# A nanobody against a ubiquitin Mut7-C domain-containing protein

The target is a ubiquitin Mut7-C domain-containing protein from Bacillota.

Target sequence: MLITIELKGQLIWCVDKKKTIPIETFEGNLKDLIILLRLPESEIGMILVNQKKEPLSYCVKDNDHIIIVPVVGGG

Starting nanobody, numbered sequentially along the chain: QVQLVESGGGLVQAGGSLRLSCAASGITLSNNYMAWYRQDPGKQRALVARILPDDSIGYDDSVKGRFTISRDNAKNTVHLQMNSLKPEDTAVYYCNAIVGRNFRPYWGQGTQVTVSS

All structures and effects on binding are computed, not measured, and reflect how a structure prediction model judges the interface.

1. The first reference for comparison is the starting nanobody, and F103Y alters its CDR3, where Phe103 lies against the target's Val15, Ile21, Leu36 and Leu37. Predicted affinity is essentially unchanged, and the reference stays. Tyrosine trades Val15 for Ile23, and binder Asn32 loses its hydrogen bond to target Arg38. Either aromatic ring appears to suit this hydrophobic patch.

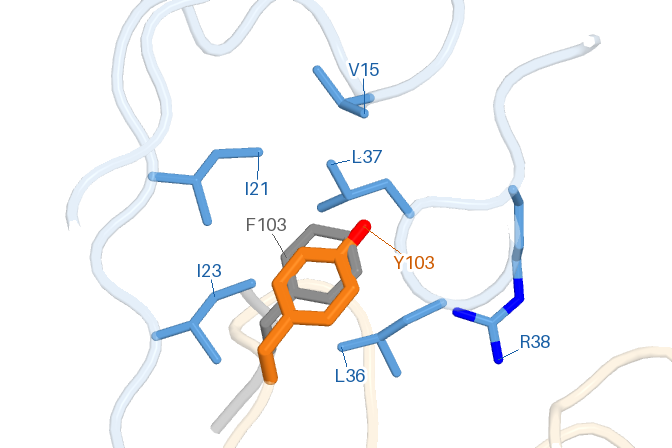
F103Y near target Val15, Ile21, Ile23, Leu36 and Leu37, with the old side chain gray, the new one orange and target residues blue. In every panel, a dashed line is a polar contact in that particular model; some don't hold up in repeat predictions, and the text doesn't count them.

2. N31P+R101N replaces CDR1 Asn31, whose backbone hydrogen-bonds to target Arg38, and CDR3 Arg101, which touches target Asp16. Predicted affinity holds steady, and neither mutation is kept. Proline preserves the backbone bond, while Asn101 only grazes the target's Asp16 and Lys18, suggesting that neither original side chain is essential.

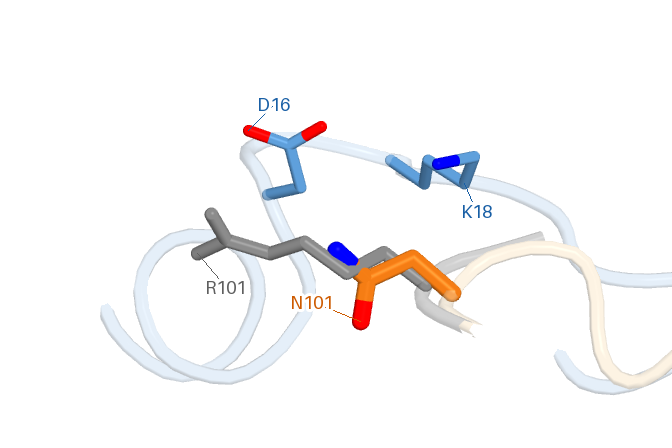
R101N beside target Asp16 and Lys18.

3. R101E reverses the charge of the arginine beside target Asp16. Predicted affinity is about the same, so the reference stands. Glutamate still touches Asp16 despite their like charges, which implies that this contact matters little.

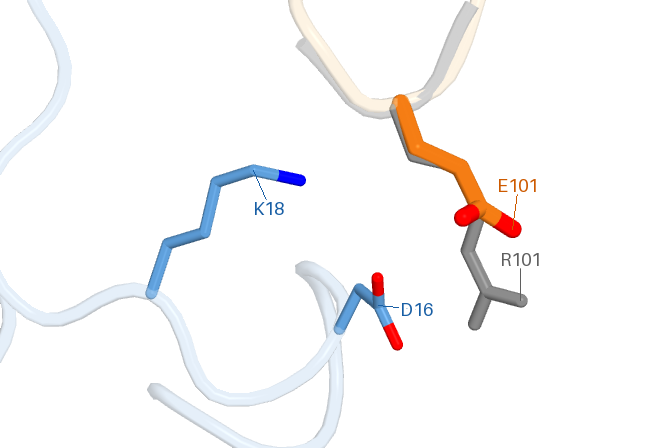
R101E with target Asp16 and Lys18.

4. G58K+P105S changes CDR2 Gly58, which has no stable contact, and CDR3 Pro105, which rests against target Glu24. Predicted affinity rises, and this mutant becomes the reference. Ser105 hydrogen-bonds to target Thr25, while Lys58 only brushes target Gly28. The binder's Tyr33 and Arg50 gain hydrogen bonds to the backbone of target Glu27, and Tyr33 also meets target Phe26. A better polar fit along this stretch is a plausible cause, though neither mutation can be credited separately.

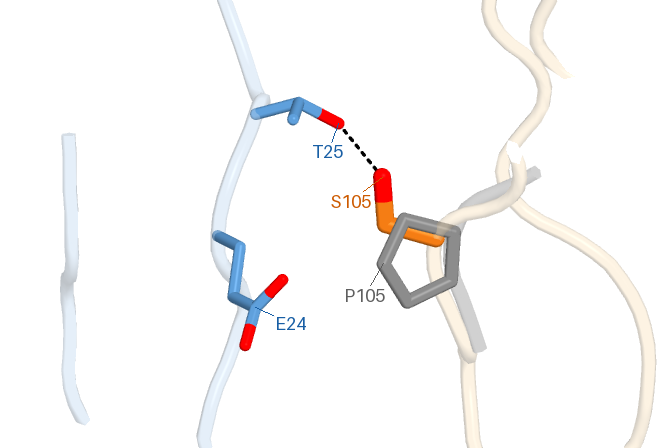
P105S next to target Glu24 and Thr25.

5. N96W+I98D alters CDR3 at Asn96, which in the reference hydrogen-bonds to target Thr25, and at Ile98, which contacts the target's Phe26 and Leu36. Predicted affinity falls sharply, and the mutant is discarded. The model finds no reliable binding arrangement, so there are no new contacts to read. Tryptophan may crowd a small polar site, and aspartate may bury a charge against hydrophobic residues; either could suffice.

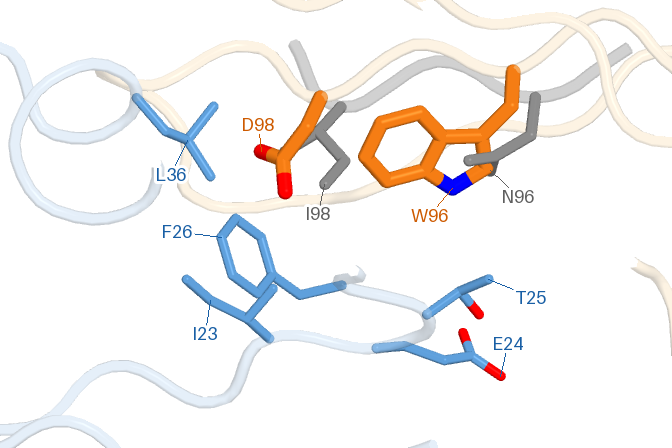
N96W+I98D with target Ile23, Glu24, Thr25, Phe26 and Leu36.

6. L52F+F103L exchanges aliphatic and aromatic side chains. CDR2 Leu52 touches the target's Asp32 and Ile35, and Phe103 now covers its Val15, Ile21, Ile23, Leu36 and Leu37. Predicted affinity is much lower, and the reference is retained. Phe52 keeps the same partners, but Leu103 misses Val15. Binder Tyr33 loses the target's Phe26 and Glu27, and binder Asn96 loses its bond to Thr25. Extra bulk at 52 or reduced coverage at 103 may unsettle the interface.

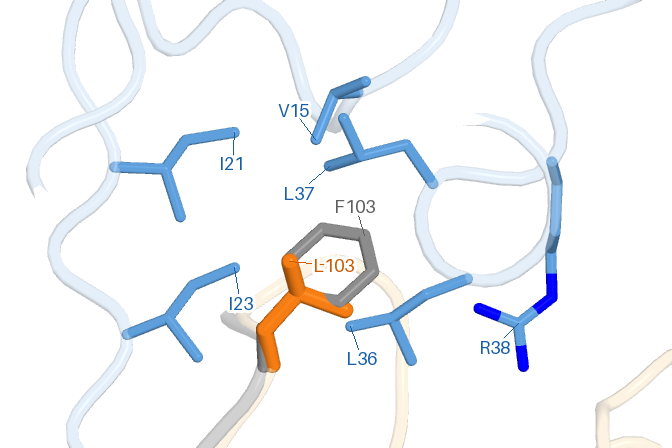
F103L among target Val15, Ile21, Ile23, Leu36 and Leu37.

7. G100V adds a side chain at a CDR3 glycine with no lasting target contact. Predicted affinity hardly moves, and glycine stays. Valine reaches target Arg38, but binder Tyr33 loses target Leu36 and binder Arg101 loses a salt bridge to target Asp16. Gains and losses may cancel.

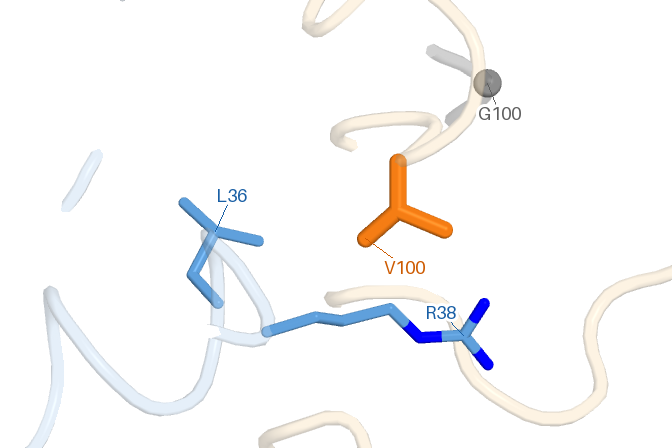
G100V near target Leu36 and Arg38.

8. N102D puts a negative charge in place of CDR3 Asn102, which hydrogen-bonds to target Lys18. Predicted affinity is comparable, and the mutation is not adopted. Aspartate forms no salt bridge and only skims the target's Lys18 and Ile21, so the original bond seems dispensable.

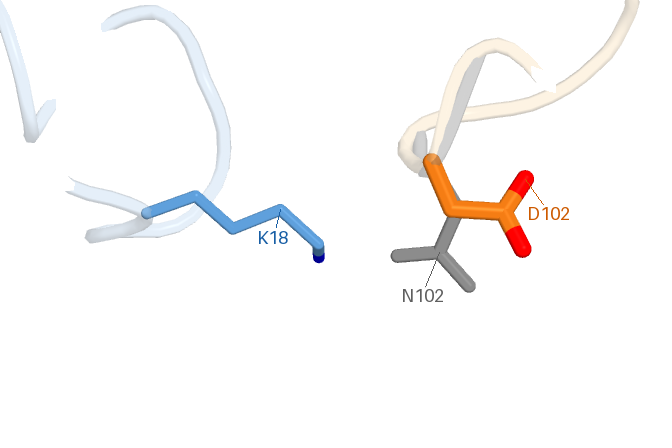
N102D beside target Lys18.

9. R50H+N102D combines that substitution with one at CDR2 Arg50, which forms a salt bridge with target Asp32 and a hydrogen bond to the target's Glu27 backbone. Predicted affinity falls, and the reference stands. His50 scarcely reaches either partner, Asp102 again only skims Lys18, and the binder's Tyr33 and Asn96 lose their bonds to Glu27 and Thr25, respectively. Because N102D alone is neutral, the shorter, largely uncharged histidine is the likely cause. A new salt bridge from binder Lys58 to Asp32 does not make up the loss.

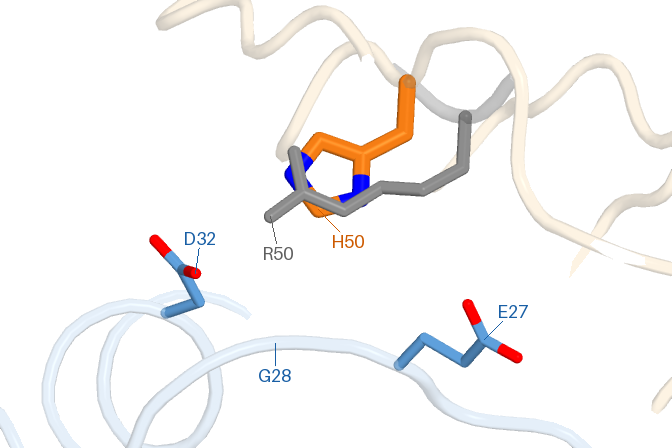
R50H facing target Glu27, Gly28 and Asp32.

10. N31Q+Y33V changes CDR1 at Asn31, the backbone partner of target Arg38, and at Tyr33, which hydrogen-bonds to the target's Thr25 and Glu27 backbone and lies against its Phe26 and Leu36. Predicted affinity falls steeply, and the pair is dropped. Gln31 still bonds to Arg38, whereas Val33 retains only Leu36. Losing tyrosine's reach and hydroxyl is a reasonable explanation, although this mutant does not isolate it.

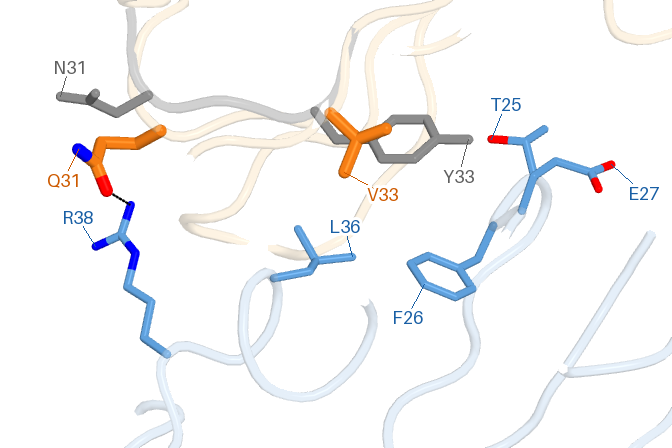
N31Q+Y33V with target Thr25, Phe26, Glu27, Leu36 and Arg38.

11. R50Q+N96T replaces Arg50, the partner of target Glu27 and Asp32, and Asn96, the partner of target Thr25. Predicted affinity is lower, so neither mutation is carried forward. Glutamine keeps the Glu27 backbone bond but cannot form the salt bridge, which binder Lys58 again takes over. Thr96 makes only faint contact with Thr25. The missing charge at 50, the missing hydrogen bond at 96, or both may be responsible.

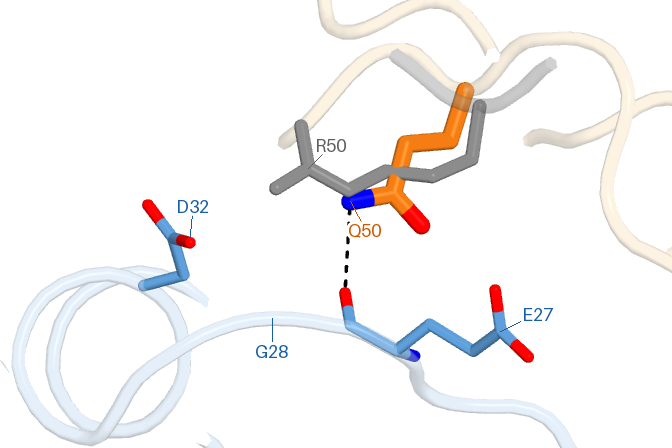
R50Q near target Glu27, Gly28 and Asp32.

12. Y33F removes just the hydroxyl from the tyrosine that bonds to the target's Thr25 and Glu27 backbone. Predicted affinity falls, and tyrosine is retained. The ring still meets the target's Phe26 and Leu36, but the hydrogen bonds vanish, as does the one from binder Arg50 to Glu27. The hydroxyl therefore appears to anchor a polar network that the ring alone cannot hold.

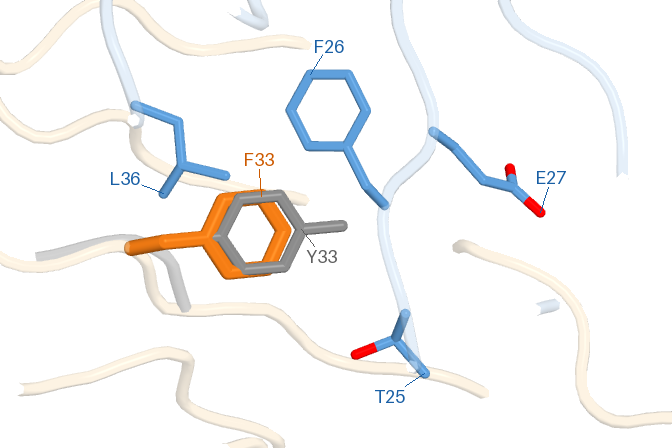
Y33F against target Thr25, Phe26, Glu27 and Leu36.

13. D55G removes a CDR2 side chain that has no persistent target contact. Predicted affinity stays level, and the reference is unchanged. Glycine makes no contact either, consistent with a position outside the interface.

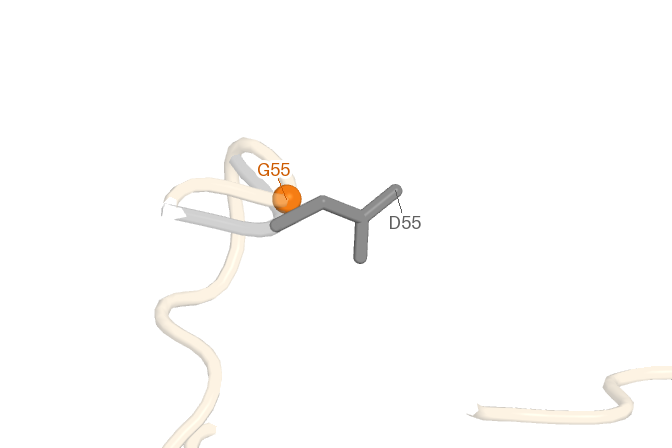
D55G, with no target residue close enough to be drawn.

14. P53I replaces the CDR2 proline resting on the target's Leu36 and Arg38. Predicted affinity is similar, and proline stays. Isoleucine keeps these contacts and adds target Ile35, while the binder's Arg101 and Asn102 lose their polar links to target Asp16 and Lys18. The site seems to accept either nonpolar side chain.

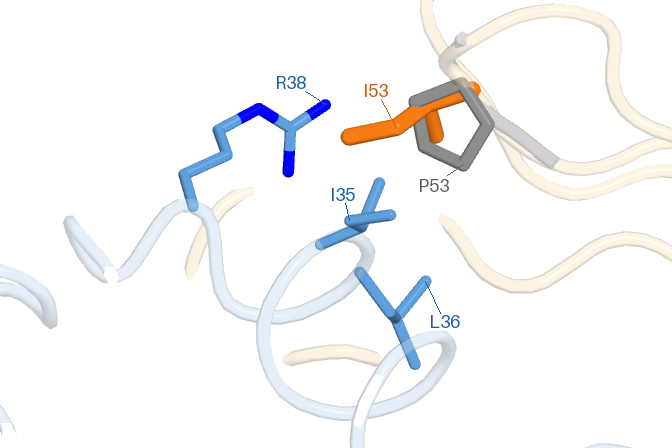
P53I beside target Ile35, Leu36 and Arg38.

15. L29V shortens a CDR1 leucine that makes no regular contact with the target. Predicted affinity is higher, and the mutant becomes the reference. Valine makes no stable contact either, and the binder's Arg101 and Asn102 draw back from target Asp16 and Lys18. The contacts do not explain the gain; an indirect effect on loop shape is possible.

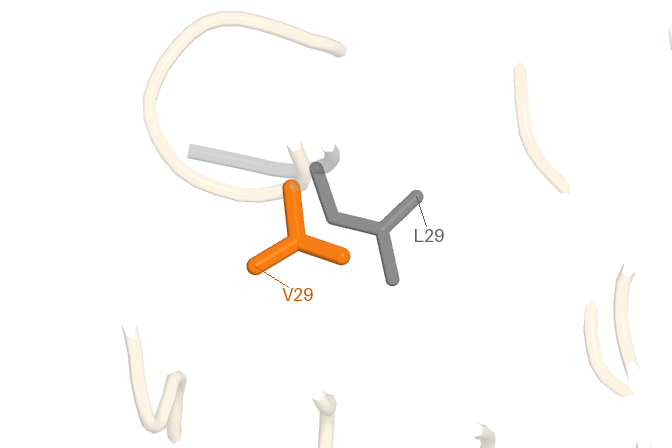
L29V, with no target residue near enough to show.

16. D54V+K58Y changes CDR2 at Asp54, which touches target Ile35, and at Lys58, which grazes the target's Glu27 and Gly28. Predicted affinity is far lower, and the reference stands. Neither new residue holds a target contact, binder Pro53 loses the target's Leu36 and Arg38, and binder Tyr33 loses Leu36. CDR2 may have shifted away from the target's helix, but the cause cannot be assigned to one mutation.

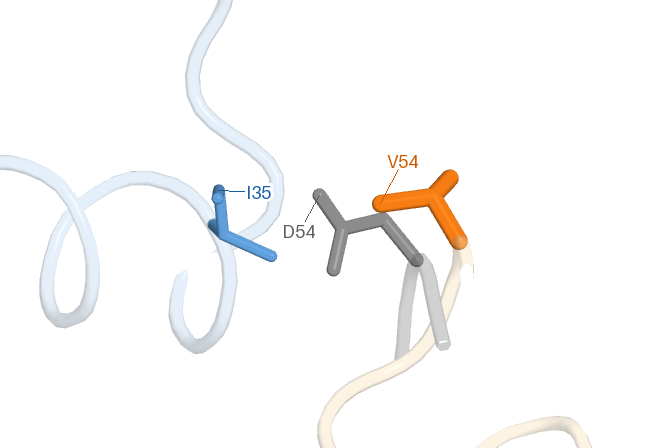
D54V near target Ile35.

17. I98F enlarges the CDR3 isoleucine seated against the target's Phe26 and Leu36. Predicted affinity falls substantially, and isoleucine is kept. Phenylalanine contacts the target's Ile23, Leu36 and Leu37 but leaves Phe26. The binder's Tyr33 and framework Tyr37 lose their hydrogen bonds to the target's Thr25 backbone, and binder Asn31 loses its bond to target Arg38. The ring is probably too bulky here and displaces the surrounding interface.

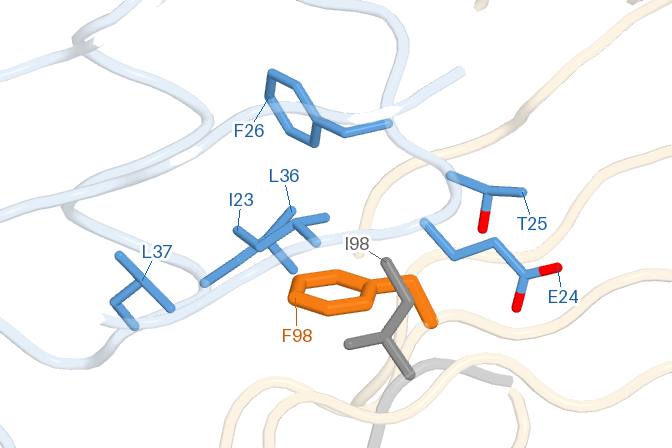
I98F among target Ile23, Thr25, Phe26, Leu36 and Leu37.

The best design overall carries L29V+G58K+P105S. Its predicted affinity is much higher than that of the starting nanobody, and its interface is modelled with moderate confidence.

Final sequence: QVQLVESGGGLVQAGGSLRLSCAASGITVSNNYMAWYRQDPGKQRALVARILPDDSIKYDDSVKGRFTISRDNAKNTVHLQMNSLKPEDTAVYYCNAIVGRNFRSYWGQGTQVTVSS

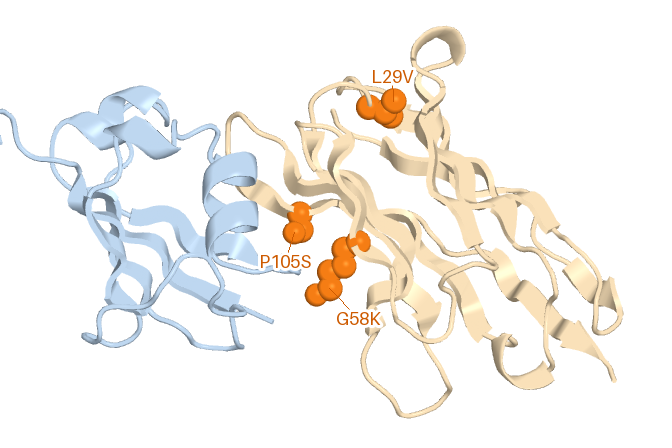
The final complex, with the target pale blue, the binder pale orange and the side chains that differ from the start as orange spheres.

The predictions favor a binder that pairs hydrogen bonds along the target's Thr25 to Glu27 with well-fitted hydrophobic contacts nearby. On the binder, position 33 is best as tyrosine, with its hydroxyl on the target backbone and its ring against Phe26 and Leu36. Position 50 favors arginine, long and charged enough to engage both Glu27 and Asp32. The small polar Asn96 and Ser105 join Tyr37 in bonding to target Thr25. Position 98 suits the compact, branched isoleucine, and position 103 accepts phenylalanine or tyrosine over the target patch around Ile21 and Leu37. Val29 is favored for unclear reasons, and Lys58 is supported only together with Ser105.

Binder positions 53, 55 and 100 to 102 tolerate the substitutions tried, and contacts with the target's Asp16 and Lys18 appear to add little. The predictions argue against removing the Tyr33 hydroxyl, shortening and neutralizing Arg50, or placing phenylalanine at 98. They also disfavor N96W+I98D, L52F+F103L and D54V+K58Y, although the share of each mutation within those pairs remains unresolved.